# Designing a minibinder against GlvR

The target is the HTH-type transcriptional regulator GlvR.

Target sequence: MAFFGFKDLSSLSNIDMTIYRYVTQNSDKVVYMRVRDIAQNAHVSSSSVMRFIHKIGFNSFPEFKAYLKNDTLQHKPKNTKFTYINESNFPKDIETRLMIVANTVFQSDNITTVGMGDSAFLAEYAARRIASLGFNTTAVTDPFYPLHAKLENTTNNIIFCFSVSGETTELIELINEFVNDEDVKIVCITSNENSSIAKMSRYVLNYYEKTRRLNNYYDMSSQVPVMYIIESLDRILENMIKK

Starting binder sequence: RKVTVIFVAHRARRRRGKRKRDFEAEVIIVDEEINVSSVEADEDDVIEETEDFTKYKVKVEFDGQEIEVEFKVEKEEMENRPQVIYKATVELDD

Co-folded model of the target and the binder:
């Protein structure tokens, strides 16, 4: 989406681009700043900031801030309306992949969902919803759970593996023995289709989402696309059951 | 009427032993009302195999009709992905 409706970035000088990058990258903070504050943080003069603002179509700094405030303080729920989730969050063939997985679920005897950290809650959510449709579904969020004993002497098993990175070590260790198990089909829900867990999986339901980390180690990346995948799968399964 | 034919190929799995072939495949046929038929392709369904690809010809029963489909799986493509999916629309007469 073009910032401020301004699409012609080629008309911006190097100084203008410095201000543009600062404002777009810090819009949540800039709404509370004075011209001087922007100038100081972008390492430019206040005159340069005002020139930039006029160049991109605003008559005054208060008008510019009002526009920013309206654009950035349309709440996080409004971000889901325009930028939080849309078709670009998924592969073009996601609906086909959902149908494949739904068919596999419909033919299964046992379903296990697994996830760690924030993804443990998505595994629980998926298990609860799929179970509500009458499938034998259990969530496992303990990395030391004896999953091999649980699945011993069973057939037609599905493991749904929830991992944003697809590199969760505890999940890899948990599912590794099933990669070559004819009685188990692994389905991966991840933002990285090239990840270790995706490569261990028979089916991949991936999505695209920018990584967002807090303090360099808390993963705050959106999992709204995962909820979409879960609920889309549920809808297909419900339609299959009604037959 | 129209049906969607989905062909899925993925690396063959072992059952606590040796892999019987390099790839496993399945065919899924679905209509707009989510009526589904599926079958796993086996070695009898392979009509051509080279070092570069495997070609399948699979017969699937759907709504009392036999649908015959061909798919070619490039072996290089399988090396880079956990699965390969092909989709086609087929017209059926009732």

Every structure and outcome here comes from a prediction model, so effects on binding are presumably reasonable estimates, but none has been measured.

## Trial 1: S38N

The binder's Ser38, in strand 3, hydrogen-bonds to target Asn103 and Gln107. With asparagine in its place, the design ranks lower and the parent sequence stands. Asn38 only grazes the two residues and forms neither bond. Both side chains are polar, but the longer amide probably cannot put its bonding atoms where the small hydroxyl sits.

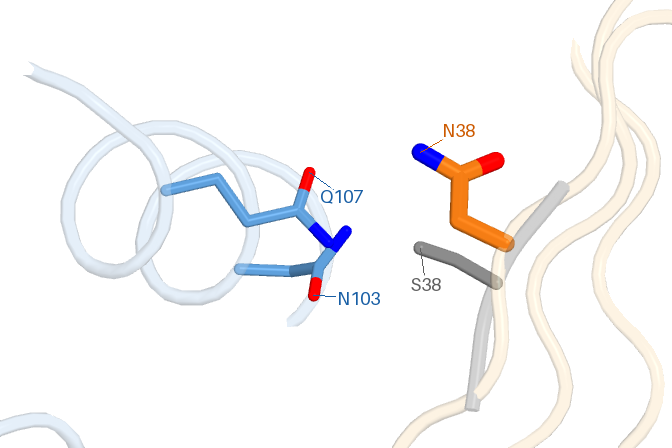
S38N beside Asn103 and Gln107, with the old side chain in gray, the new one in orange and target residues in blue. The close-ups each come from a single predicted structure, whose polar contacts are dashed; only those that persist from model to model count as bonds in the text.

## Trial 2: R13V + I34S + I85L

In a binder loop, Arg13 hydrogen-bonds to the backbone of target Glu182 and lies near the like-charged Arg202. The binder's Ile34 rests against target Met99 and Asn239, and its Ile85 against Arg97 and Ile100.

The modelled interface deteriorates, and the mutations are dropped. Val13 meets target Val179, Ser34 touches only Met240, and Leu85 adds Asp93 to its neighbours. Binder Ser38 also loses its bond to Asn103. Fewer hydrogen bonds and less nonpolar bulk at position 34 are plausible causes, though the three effects cannot be separated.

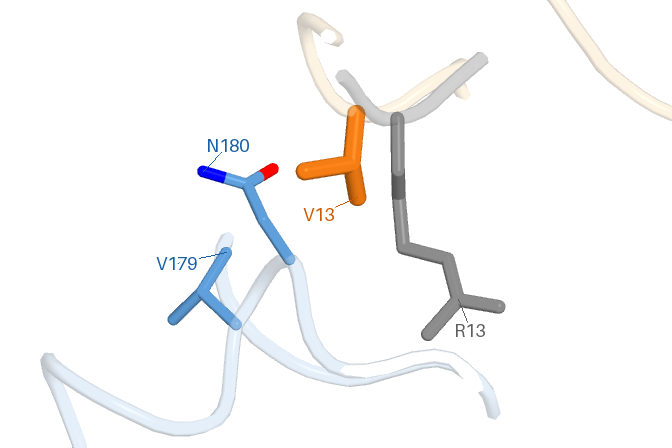
R13V near target Val179 and Asn180, with the old binder laid onto the new pose.

## Trial 3: V8L + R13K + I28S

Binder Val8 and Ile28, in strands 1 and 2, both lean on target Ile100, with Ile28 also reaching Asn103. Arg13 supplies the bond to the target's Glu182 backbone.

This variant ranks far lower and is discarded. The model cannot place it reliably, so its contacts are unknown. Enlarging one partner of Ile100 while making another small and polar may disturb the fit around that hydrophobic residue.

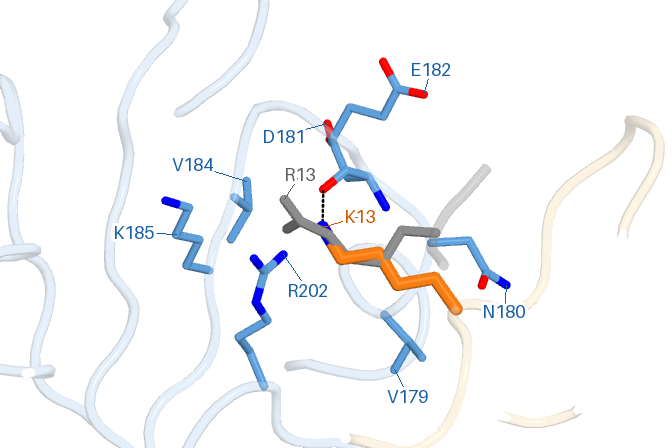
R13K amid target residues including Val179, Glu182 and Arg202.

## Trial 4: R14Q + S38T + P82D

The binder's Arg14 skims target Asn180 and Glu182, Ser38 bonds to Asn103 and Gln107, and loop residue Pro82 sits against Val204.

The modelled interface deteriorates sharply, leaving no trustworthy arrangement, and the parent sequence is retained. Aspartate would bring a charge beside nonpolar Val204 and near acidic Glu193, while threonine's methyl could crowd the hydrogen-bonding site. Neither explanation is tested on its own.

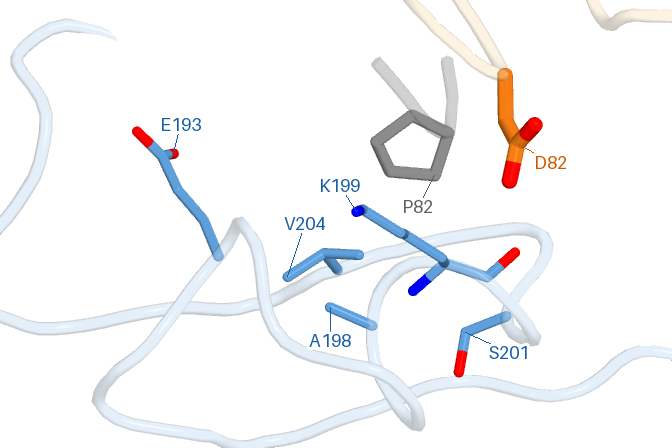
P82D with nearby target residues including Glu193, Lys199 and Val204.

## Trial 5: I34L

Ile34, in the binder's strand 3, contacts the target's helical residues Met99 and Asn239. Leucine ranks higher, and this design becomes the parent sequence.

Leu34 lies against Asn239, Met240 and Lys243. Moving the branch point one carbon outward keeps the side chain hydrophobic and probably suits this surface better. Elsewhere, binder Glu26 and Glu40 gain salt bridges to target Arg202, while Ile6 and Val30 lose touch with Met99. Those bridges also appear in the lower-ranked trial 2, so they do not guarantee a gain.

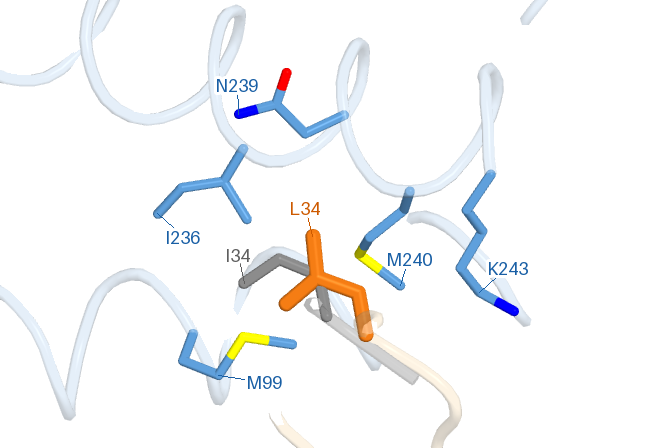
I34L among target Met99, Ile236, Asn239, Met240 and Lys243.

## Trial 6: K57R

Lys57, in binder strand 5, has no lasting contact with the target. Exchanging it for arginine leaves the ranking essentially unchanged, and the parent sequence stays. Arg57 is likewise out of contact, although binder Val30 regains target Met99. Little effect is expected from a swap that preserves charge away from the interface.

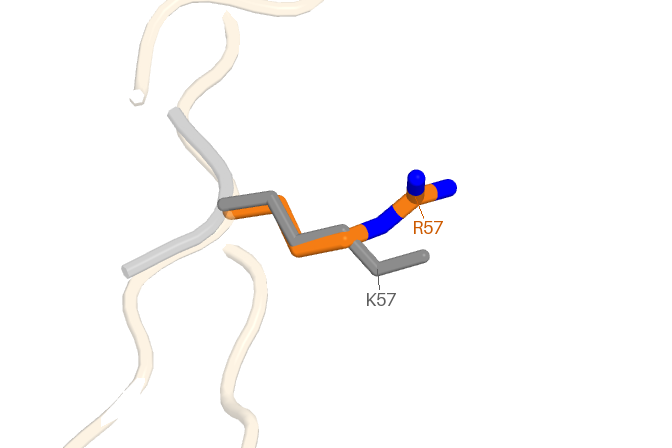
K57R, with no target residue close enough to be drawn.

## Trial 7: V36F + E51D + F71A

Binder Val36, in strand 3, touches target Asn103. Neither Glu51, in a loop, nor Phe71, in strand 6, engages the target consistently.

The modelled interface improves, and all three mutations enter the parent sequence. Phe36 spans target Met99, Asn103 and Met240, and binder Val30 recovers its contact with Met99. Asp51 and Ala71 remain off the interface. Flexible methionines accommodate aromatic rings well, which makes Phe36 the likeliest contributor, but indirect effects of the other two cannot be excluded.

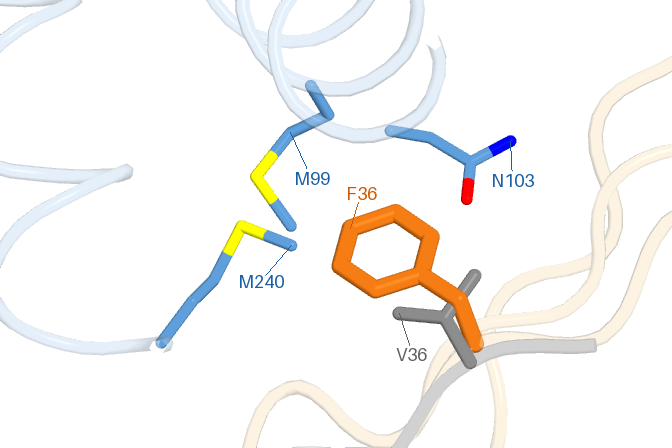
V36F beside target Met99, Asn103 and Met240.

## Trial 8: L34I + F36Q + P82V

In the current parent sequence, Leu34 touches target Met99, Asn239 and Met240, and its backbone hydrogen-bonds to Lys243. Binder Phe36 shares the two methionines, while Pro82 meets target Val204.

The result ranks much lower, with no dependable placement on the target, and is set aside. Reversing I34L while replacing the ring with a polar amide probably strips hydrophobic cover from the methionines. Losing proline's rigidity may add to the cost.

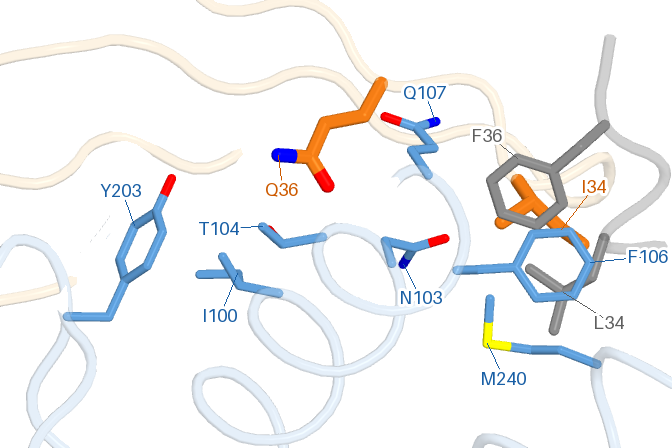
L34I and F36Q with target residues including Ile100, Asn103, Gln107 and Met240.

## Trial 9: R14I

Binder Arg14 now hydrogen-bonds to target Asn180 through its backbone. Isoleucine makes no appreciable difference to the ranking and is not adopted.

Ile14 merely brushes Asn180, and binder Gln83 loses a bond to the backbone of target Val204. Meanwhile the binder's Arg13 bonds to the Asp181 backbone and touches Glu182. The loop seems able to trade one polar contact for another.

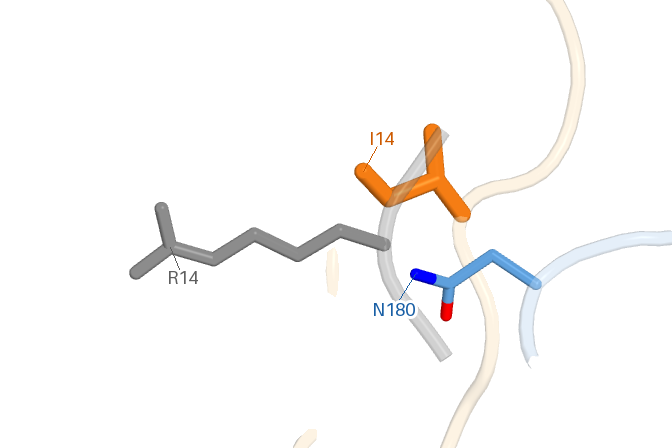
R14I next to target Asn180.

## Trial 10: E40K

Glu40, in binder strand 3, forms a salt bridge with target Arg202. When its charge is reversed, the modelled interface deteriorates, so the parent sequence keeps glutamate.

Lys40 sits close to Arg202, turning an attraction into a likely repulsion. Binder Arg15 also loses its salt bridge to target Glu182, and Glu26 no longer rests against Tyr203. The penalty in this arrangement may therefore extend beyond one ion pair.

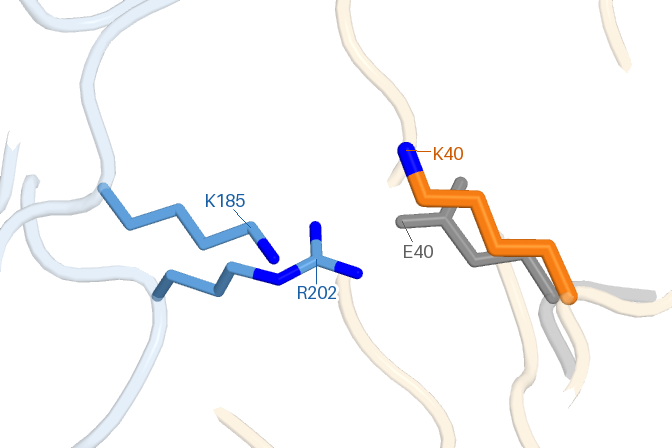
E40K near target Lys185 and Arg202.

## Trial 11: R13K + E33G + E40K

Binder Arg13 lies along target Val179 and Asn180, loop residue Glu33 is at the fringe of Lys243, and Glu40 pairs with Arg202. The triple mutant ranks about level with the parent sequence, which is kept.

Lys13 has the same neighbours as before, and Gly33 stays marginal. Binder Pro82 gains target Glu193, while Leu34 loses its backbone bond to Lys243. This time Lys40 has no steady target contact. Its cost may thus depend on whether it sits beside Arg202, or the accompanying mutations may compensate.

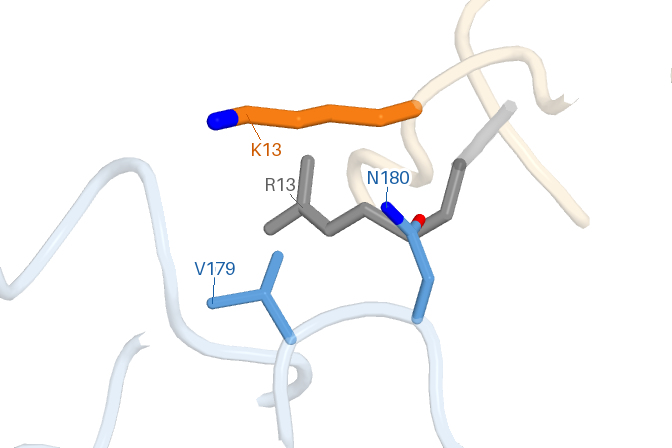
R13K by target Val179 and Asn180, with the old binder laid onto the new pose.

## Trial 12: E33H

The binder's Glu33 makes only glancing contact with target Lys243. With histidine there, the modelled interface is neither better nor worse overall, and the mutation is left behind. His33 is equally peripheral, and binder Leu34 loses its backbone bond to Lys243. As in trial 11, neither that bond nor the negative charge appears essential.

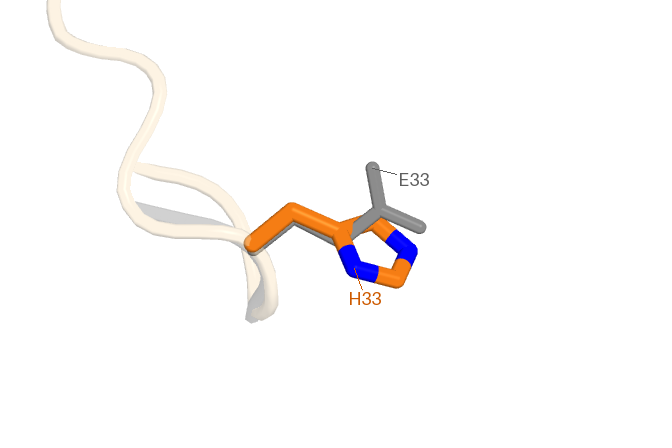
E33H, with no target residue within drawing range.

## Trial 13: R81A

Arg81, in a binder loop, just reaches target Asn194. Trimming it to alanine leaves the rank about where it was, and the parent sequence continues. Ala81 has no persistent target contact, which suggests that the long charged side chain contributes little.

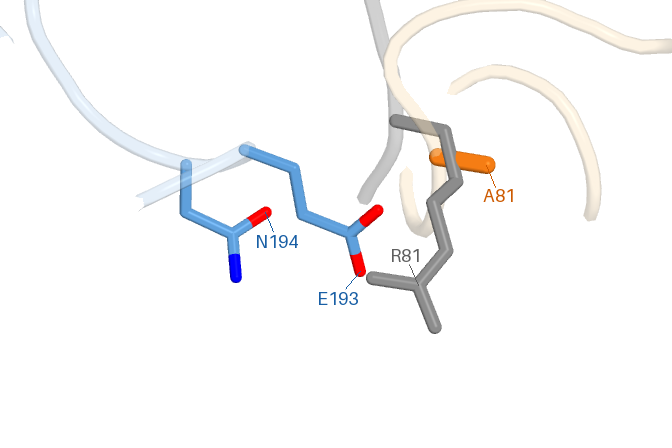
R81A near target Glu193 and Asn194.

## Trial 14: E26L + N35E + I85E

Binder Glu26, in strand 2, forms a salt bridge with target Arg202 and a hydrogen bond with Tyr203. Asn35 bonds to target Lys243, and Ile85, in strand 7, lies against Arg97 and Ile100.

A large drop in rank follows, with the binder's position left uncertain, and none of the mutations is kept. Leucine cannot make either of Glu26's polar interactions, and Glu85 would put a charge against hydrophobic Ile100. Either could be costly, but the blame cannot be apportioned.

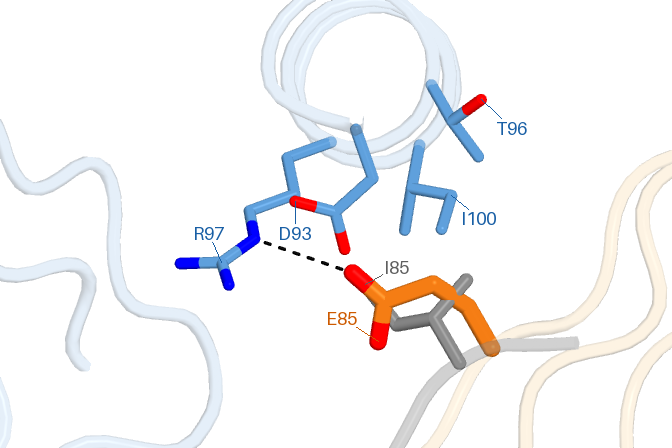
I85E among target Asp93, Thr96, Arg97 and Ile100.

## Trial 15: V8N + R14K + F53Y

The binder's Val8 touches target Ile100, and the backbone of Arg14 bonds to Asn180. Phe53, in strand 5, makes no regular target contact.

Together the mutations rank higher and give a new parent sequence. Asn8 still touches Ile100, Lys14 keeps the backbone bond and also settles against Asn180, and Tyr53 stays off the interface. Binder Arg11 gains target Lys199 and Pro82 gains Glu193, while Glu24 loses its salt bridge to Arg202. These contacts do not clearly explain the improvement or single out one mutation.

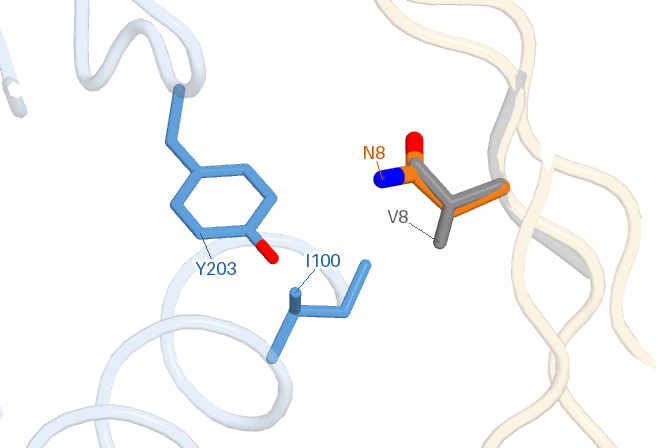
V8N near target Ile100 and Tyr203, with the old binder laid onto the new pose.

## Trial 16: I28L + E33D + K57R

Binder Ile28 rests on target Ile100, Glu33 scarcely reaches Lys243, and Lys57 lies away from the interface. The ranking holds roughly steady, so the parent sequence does not change.

Leu28 keeps Ile100 and adds Asn103, Asp33 remains marginal, and Arg57 finds no partner. Each swap preserves the side chain's chemical character, which probably explains the tolerance.

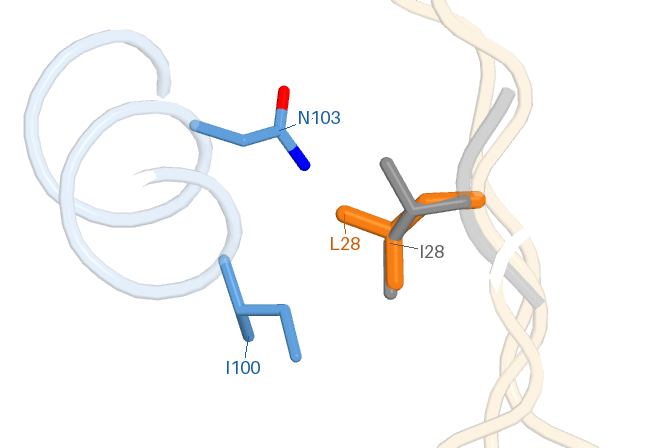
I28L beside target Ile100 and Asn103.

## Trial 17: I28L + E33D + P82V

Binder Ile28 again starts on target Ile100 and Glu33 at the edge of Lys243, while Pro82 contacts both Glu193 and Val204. The modelled interface deteriorates, and the parent sequence is preserved.

Leu28 touches Ile100 and Asn103, and Asp33 moves against Lys243. Val82 keeps Val204 but loses Glu193. Because the first two mutations are tolerated in trial 16, alongside the apparently neutral K57R, P82V is the probable cause. Proline may hold the loop in a shape that fits this surface.

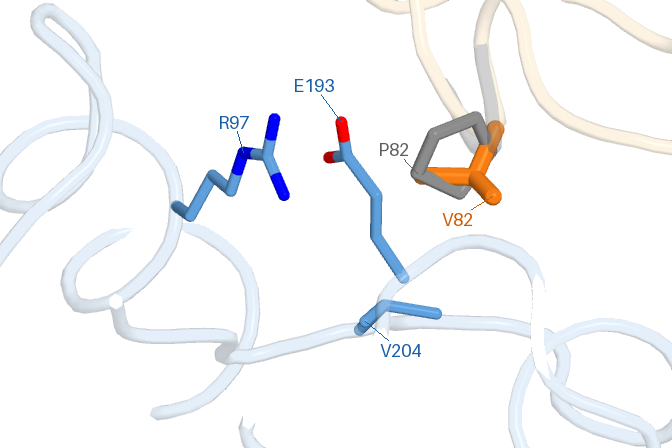
P82V with target Arg97, Glu193 and Val204.

## The resulting design

The best design is that of trial 15, carrying V8N + R14K + I34L + V36F + E51D + F53Y + F71A. It ranks far higher than the starting binder, and its interface is predicted with confidence.

Final binder sequence: RKVTVIFNAHRARKRRGKRKRDFEAEVIIVDEELNFSSVEADEDDVIEETDDYTKYKVKVEFDGQEIEVEAKVEKEEMENRPQVIYKATVELDD

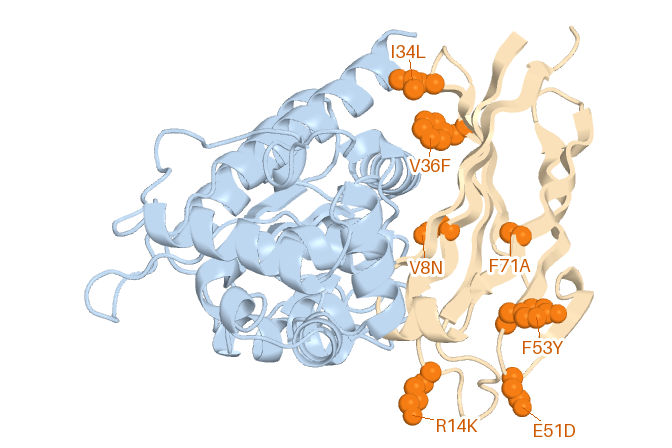
The whole final complex, with the target in pale blue, the binder in pale orange and side chains that differ from the start as orange spheres.

## What GlvR wants from a binder

The predictions favor hydrophobic cover on the target's helices. Binder Leu34 and Phe36, supported by Val30, cover the patch around target Met99 and Met240, with leucine preferred over isoleucine at 34. Binder Ile6, Ile28 and Ile85 surround target Ile100, where leucine also seems acceptable at 28 and asparagine at the adjoining position 8. Designs with polar replacements at 28, 34, 36 or 85 all rank lower, although each carries other mutations too.

Around this core, the predictions favor a small hydroxyl at binder position 38 for target Asn103 and Gln107, acidic residues at 26 and 40 for Arg202, and proline at 82 against Glu193 and Val204. Glu26 also bonds to target Tyr203, while Glu40 appears dispensable in some contexts. Binder positions 14, 33, 57 and 81 tolerate the changes tried. The moves to avoid are lengthening Ser38, replacing Pro82, stripping hydrophobic bulk from the core and setting a lysine close to target Arg202.